# Design review: a minibinder for a Thermoplasmatota response regulator

The target is a two-component system response regulator from a Thermoplasmatota archaeon, possibly a single domain of that protein. The binding site combines a helical face with neighboring loops, and the binder was a helical miniprotein of 86 residues. All structures here were computed, so every effect on binding is a prediction and none was measured.

Target sequence: MKKIIAVDDELDLLFTIKKVIEYSNDDYKVTTIDSGKKLFQQLKKETPDLILLDIMMPVENGWEIHKKIKSTPEWSRIPIIFISSVVDDTSKRTAREMGDDYLEKPFTFDDLNTKIKNVLNKIK

Starting binder sequence: SVFSRFARSSRLGRLAQMLISLFQAAPEDEDVDFSEELQEELEEVLKEMMELAKIPKGEISEEERREIFHKLVDKFFPLLERARRR

Predicted complex (target, then binder):
């Protein structure tokens, strides 16, 4: 069982992502979270195998959340896939420099599953 | 396709595009053929999602819009599951 946290303030997207991932692979369990505060509360209880992290969030954006995760030793090894509606070369380069990946909205099921599988199978 | 024209500019339209991708990206390895009836059912659900996205903000609350969308998503996946079991 791989544990995935999906973080986004778009509740419709969160609901949809959970359905897509869990219907496509019985080995995946998705927990949906709609804020950085709730994410950090969850991380203190249990570490996931992967975080899907929306960049454009109110109060604390995904880059700020990512920085906090990577600066915290017990969480710094959790792989992160950023999710973005618009992707430019700077955002792609930033994700790669930090050793993580990204996925552009709208995305296909194949792209989502491939990104998740690739990240979870990497050895770092 | 006709689905891509419906998905062009709204947040719910973009979510429907993702679901369309699942429908259109039926695994090549499995040789899945959707029946005409199943395809029509899936298309109607996607059409309802697009019509929901077109309802002006003042005519329904965002909570109501979200609840209807979630029901449509819950209707969509059993249909997709039937196609994949073949």
């Amino acid at each position: 069982m791989k544990k995935i946290i999906a973080v986004d303030d778009e509740l419709d997207l969160l609901f949809t992502i959970k359905k897509v991932i869990e219907y496509s692979n019985d080995d995946y369990k998705v927990t949906t979270i709609d804020s950085g505060k709730k994410l950090f509360q969850q991380l203190k209880k249990e570490t996931p195998d992967l975080i899907l992290l929306d960049i454009m969030m109110p109060v604390e954006n995904g880059w700020e959340i990512h920085k906090k995760i990577k600066s915290t030793p017990e969480w710094s090894r959790i792989p992160i896939i950023f999710i973005s509606s618009v992707v430019d070369d700077t955002s792609k380069r930033t994700a790669r420099e930090m050793g993580d990946d990204y996925l552009e909205k709208p995305f296909t099921f194949d792209d989502l599953n491939t990104k998740i599988k690739n990240v979870l199978n990497k050895i770092k | 396709s006709v689905f891509s024209r419906f998905a062009r500019s709204s947040r719910l339209g973009r979510l429907a595009q993702m679901l369309i991708s699942l429908f259109q990206a039926a695994p090549e390895d499995e040789d899945v053929d959707f029946s005409e009836e199943l395809q029509e059912e899936l298309e109607e659900v996607l059409k309802e999602m697009m019509e929901l996205a077109k309802i002006p903000k003042g005519e329904i609350s965002e909570e109501e819009r979200r609840e209807i969308f979630h029901k449509l998503v819950d209707k969509f996946f059993p249909l997709l599951e039937r196609a994949r079991r073949r």

One part of the target's site ran from E10 to Y23 and mixed charged residues, such as D12 and K19, with nonpolar and aromatic ones, such as L13, F15 and V20. Beside it lay the stretch from P106 to F109. At the start, the binder's helix 2 touched both parts, while its helix 4 lay along the first. Each variant was made from the working design, the best found up to that point, and compared with it. Edits always refer to binder residues.

## R66Y and E81F

R66Y with E81F was predicted to weaken binding. Both sites were on helix 4, where R66 had packed against target L11 and E81 had only grazed target Y23. Aromatic rings could in principle suit either neighbor, but the variant could not be placed confidently on the target, leaving no dependable new contacts to inspect. The starting sequence remained the working design.

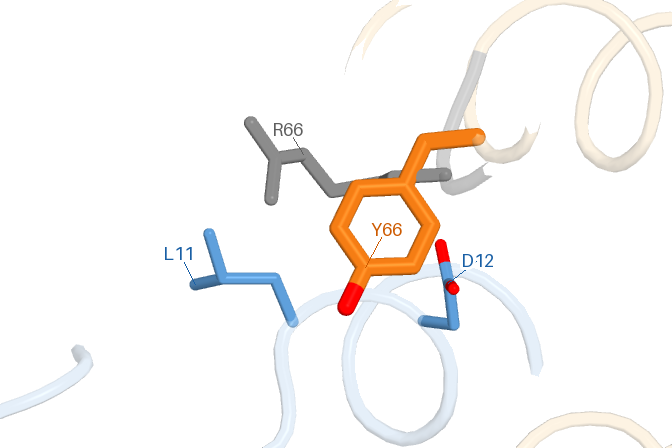
R66Y is shown near target L11 and D12, with the old side chain in gray, the new one in orange and target residues in blue. Here and below, any dashes link polar atoms that lie close in one sampled model; the text follows the consensus of the predictions, so the two can differ.

## R66V and F77Y

The calculation disfavored R66V with F77Y. Valine shortened the side chain that had reached target L11. Tyrosine added a hydroxyl to a ring that had rested on target K19, V20 and Y23, where a polar group may be hard to accommodate. The binding arrangement became uncertain, and the pair was dropped.

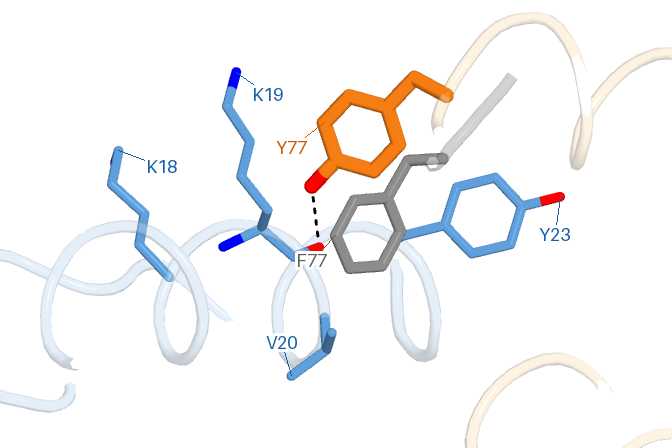
F77Y is shown with target K18, K19, V20 and Y23.

## M18N and F69N

Predicted binding was weaker with M18N and F69N. On helix 2, M18 had packed against target F107, and on helix 4, F69 had lain against target D12. Asparagine is small, polar and a poor helix former, so it plausibly gave up packing at both places. No reliable complex emerged, and neither edit was kept.

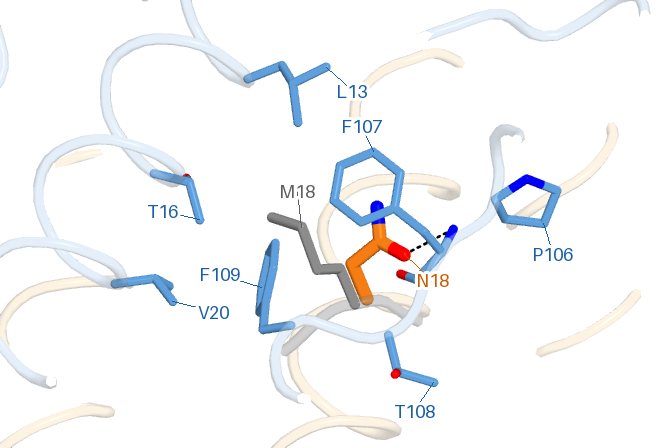
M18N is shown with target L13, T16, V20 and P106 through F109.

## S21P and F69P

Introducing S21P and F69P was predicted to be damaging. The original side chains had touched target T108 and D12, respectively. Proline lacks the backbone hydrogen that a helix needs for its hydrogen bonds, so these edits may have distorted both interface helices. The model settled on no clear placement, and the working design stood.

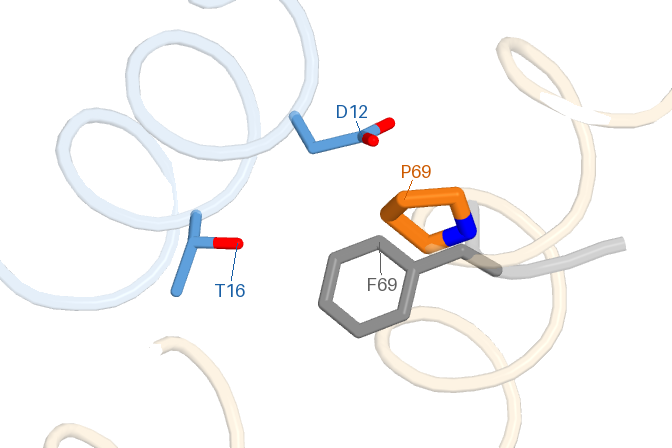
F69P is shown near target D12 and T16, with the variant overlaid on the earlier design's pose.

## R11K and H70M

R11K together with H70M was predicted to impair binding. Binder R11 had formed a salt bridge with target E10, while H70 had hydrogen-bonded to target D12 and packed on target F15. Lysine kept the positive charge, but methionine could not supply histidine's hydrogen bond. That loss is a possible explanation, although the docking was too uncertain to confirm it. Both edits were set aside.

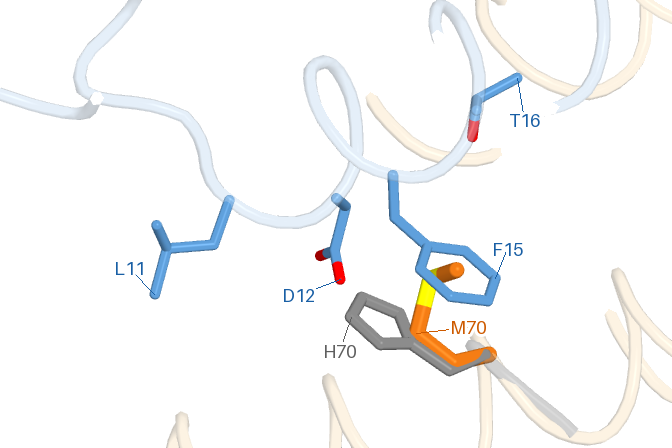
H70M is shown with target L11, D12, F15 and T16, with the variant overlaid on the earlier design's pose.

## L15F and F69L

The pair L15F and F69L was disfavored by the calculation. Binder L15 had packed on target D12 and L13, and F69 had met D12 from the other helix. The edits preserved nonpolar character while moving the ring between helices, which suggests that shape mattered here. Without a trustworthy pose that remained an inference, and the variant was discarded.

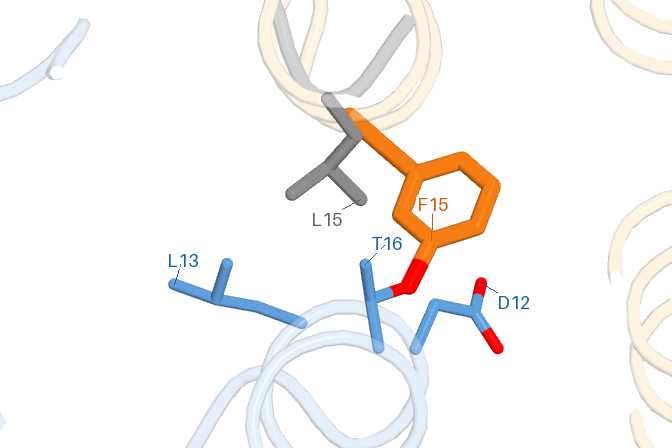
L15F is shown beside target D12, L13 and T16.

## Q17A and R66Y

Combining Q17A with R66Y was predicted to weaken binding. Q17 on helix 2 had no steady contact to lose, whereas R66 had touched target L11. The complex was again poorly defined. R66Y had now accompanied two different edits with the same result, which cast suspicion on it without isolating it. The working design was unchanged.

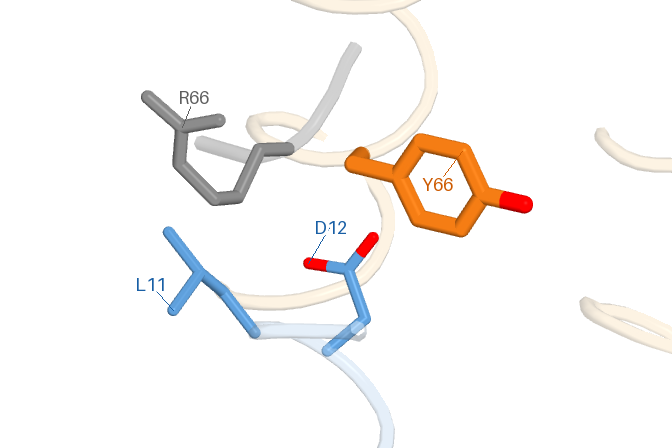
R66Y is shown next to target L11 and D12.

## R66Y and V73I

With R66Y and V73I, predicted binding was weaker. Binder V73 had sat against target F15 and K19, and isoleucine's extra carbon could have crowded that spot. However, the variant also replaced the arginine beside target L11 and gave no convincing bound structure, so it said little about isoleucine itself. It was not carried forward.

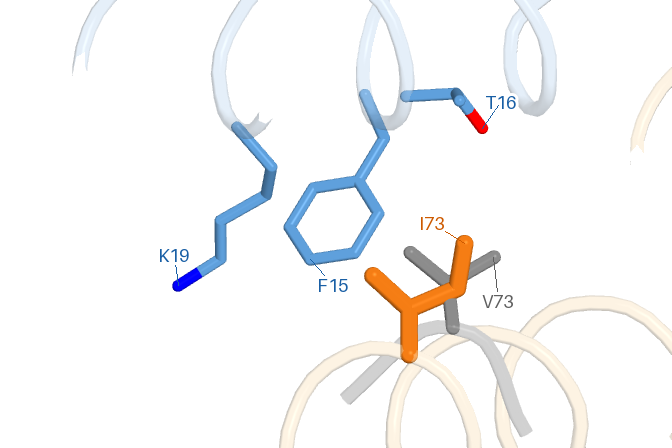
V73I is shown among target F15, T16 and K19.

## S21T and L80M

S21T with L80M was predicted to strengthen binding greatly. L80, toward the end of helix 4, had made no steady target contact, but M80 packed on target Y23. Methionine's long, flexible side chain suits an aromatic face. Binder R84 also began packing on Y23 and hydrogen-bonded to its backbone.

There were apparent costs: T21 did not hold the contact that S21 had made with target T108, and binder E81 came close to the like-charged target D26. The added packing around Y23 plausibly outweighed these, though the two edits were never separated. This variant became the working design.

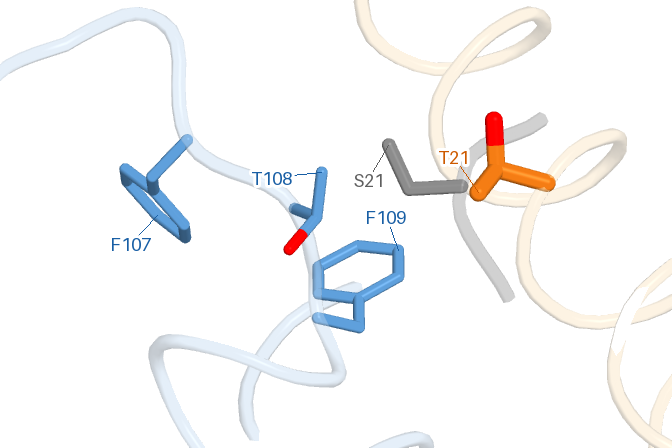
S21T is shown with target F107, T108 and F109.

## R66F and H70L

R66F and H70L together were predicted to be severely damaging. R66 had packed on target L11, and H70 on target F15 while hydrogen-bonding to target D12. Two nonpolar replacements may have left that aspartate without a nearby polar partner. Confidence in the complex was lost, and both edits were rejected.

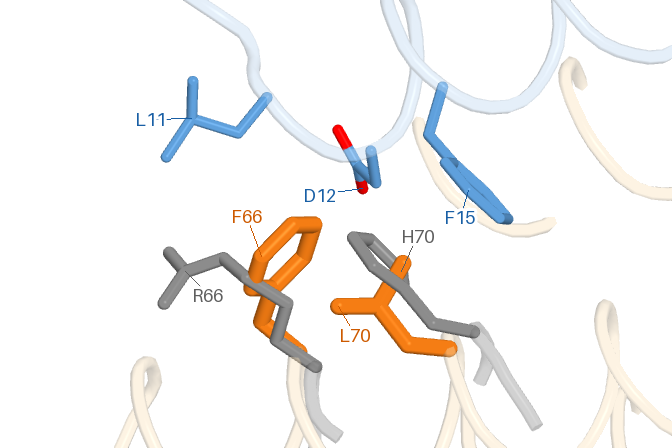
R66F and H70L are shown with target L11, D12 and F15.

## M18F and F77T

The calculation strongly disfavored M18F with F77T. Binder M18 now lay against both target F107 and F109, where a rigid ring might fit less easily than a flexible chain. Threonine was probably too small to cover target K19, V20 and Y23 as F77 had. No dependable arrangement was found, and the working design was retained.

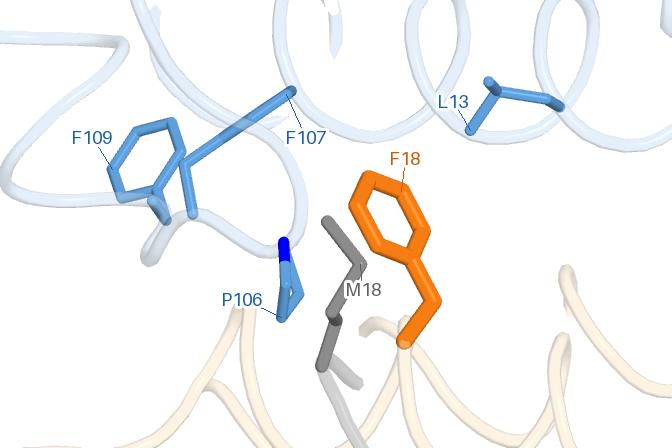
M18F is shown with target L13, P106, F107 and F109.

## L15I and F77E

Predicted binding was much weaker after L15I and F77E. Isoleucine moved a branch closer to the backbone where leucine had packed on target D12 and L13. Glutamate might have paired with target K19, but it also put a charge where F77 had covered target V20 and Y23. The variant's position on the target was unresolved, and it was dropped.

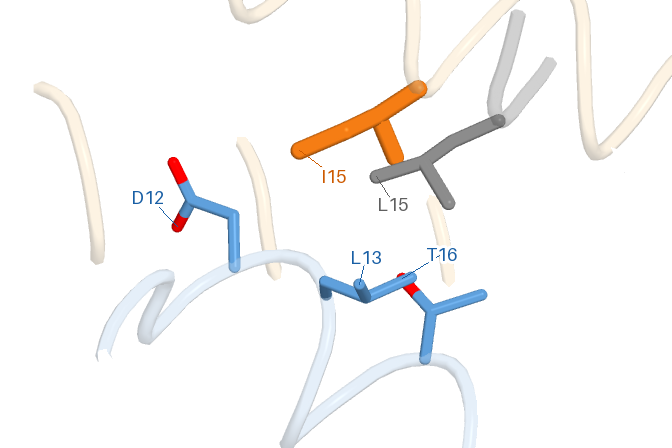
L15I is shown with target D12, L13 and T16.

## R66K and D74E

R66K with D74E was predicted to impair binding substantially. R66 had touched target L11, while D74 had packed on target F15 and formed a salt bridge with target K19. Both edits preserved charge, so reach or geometry may have mattered. With no credible pose, the contacts did not explain so large an effect. Neither edit was adopted.

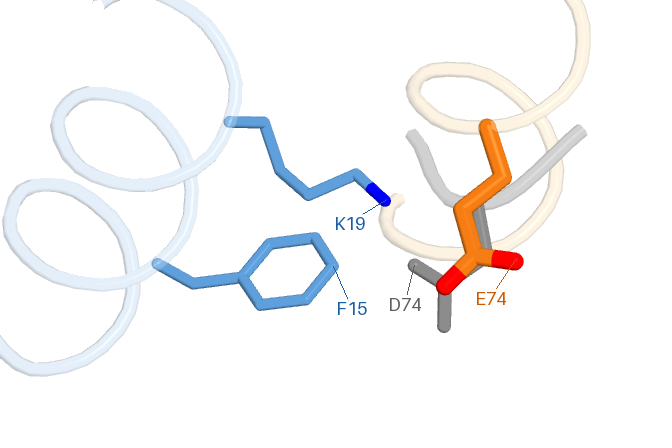
D74E is shown beside target F15 and K19.

## Q17Y and M18L

Q17Y with M18L was predicted to be highly advantageous. Q17 had lacked a steady contact, whereas Y17 packed on target P106 and T108; aromatic rings often stack well against proline. L18 kept methionine's contacts with target F107 and F109 and added target V20, linking the two parts of the site.

Elsewhere, binder R8 gained packing on target P106, T21 hydrogen-bonded to the backbone of target F109, and L22 reached target Y23. Binder L19, F69 and D74 lost their packing on target F109, D12 and F15, respectively. The pattern suggested a better seating of helix 2, for which neither edit could be credited alone. Both joined the working design.

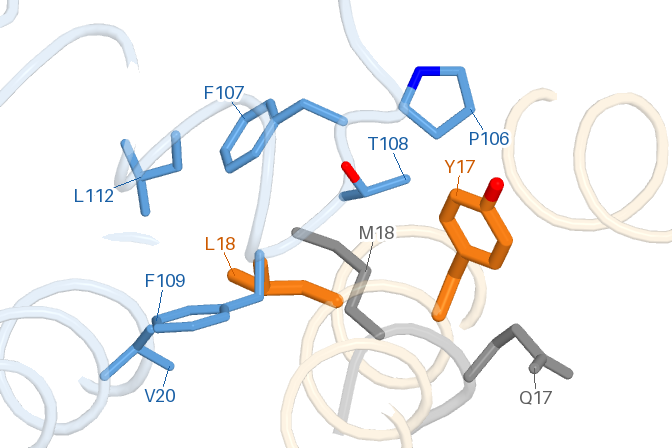
M18L and Q17Y are shown with target V20, P106 through F109, and L112.

## V32I and E36P

V32I and E36P were predicted to be tolerated, with little change in binding. Binder position 32, in a loop, only brushed target Y23 as either valine or isoleucine. Position 36, in helix 3, had no steady target contact before or after. Their peripheral location probably explained the indifference, and the working design stayed as it was.

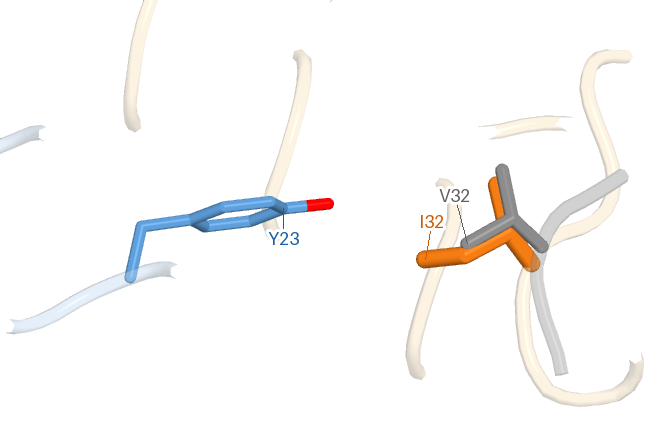
V32I is shown near target Y23.

## R8S and F77D

R8S combined with F77D was predicted to weaken binding sharply. Serine shortened the helix 1 side chain that had packed on target P106. Aspartate replaced the ring over target K19, V20 and Y23 with a small charged group. Packing was probably lost at both places, but the resulting complex was too doubtful to tell. The pair was discarded.

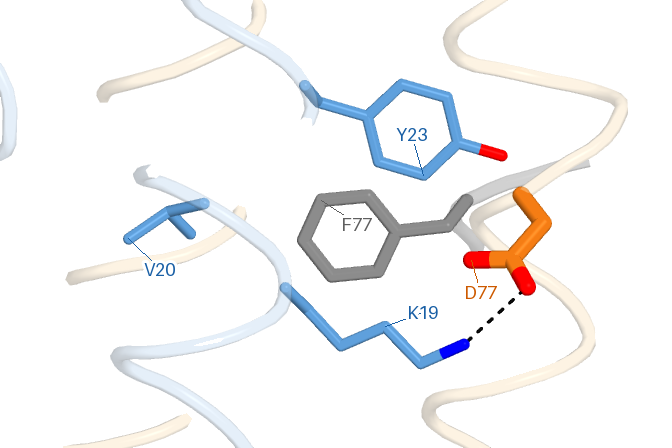
F77D is shown with target K19, V20 and Y23.

## Y17S and F77L

The variant carrying Y17S and F77L was strongly disfavored by the calculation. Serine removed the ring that had lain on target P106 and T108. Leucine kept position 77 nonpolar but offered a smaller surface to target K19, V20 and Y23. The model could not locate the binder with confidence, and either loss could have been responsible. Neither edit was kept.

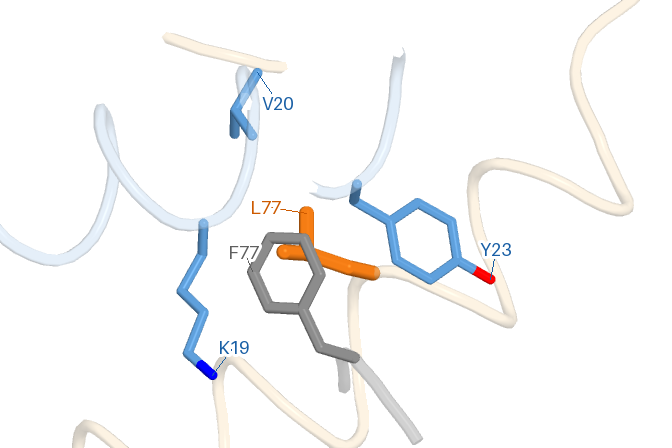
F77L is shown facing target K19, V20 and Y23.

## The resulting design

The best design carried Q17Y, M18L, S21T and L80M. Its predicted binding was much stronger than that of the starting sequence, and its interface was modeled with confidence.

Final binder sequence: SVFSRFARSSRLGRLAYLLITLFQAAPEDEDVDFSEELQEELEEVLKEMMELAKIPKGEISEEERREIFHKLVDKFFPLMERARRR

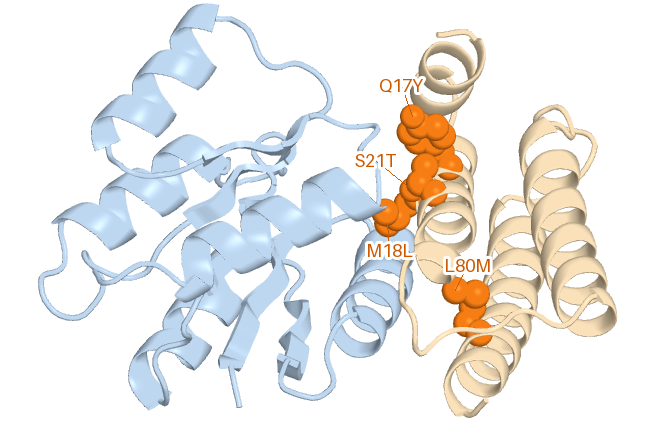
The whole final complex is shown with the target in pale blue, the binder in pale orange and the side chains that differ from the start as orange spheres.

## What this target wants from a binder

The predictions favored broad packing from helix 2. An aromatic side chain at binder position 17 covered target P106 and T108, and leucine at 18 spanned target V20, F107 and F109. T21 reached the backbone of target F109, L22 touched target V20, Y23 and F109, and binder L15 covered target D12, L13 and T16.

On helix 4, the calculations favored keeping F77 over target K19, V20 and Y23, with methionine at 80 and arginine at 84 also against Y23. Binder V73 packed on target F15 and K19. Polar partners completed the final model: binder R66 and H70 engaged target D12, D74 paired with target K19, and R14 on helix 2 paired with target E10.

The predictions argued against proline in the interface helices and against small polar residues at packing positions. Every variant that replaced binder L15, R66, F69, H70 or F77 was disfavored, even when the replacement was conservative. All of those edits came in pairs and none gave a confident structure, so these residues are best regarded as sensible defaults whose individual importance remains unsettled.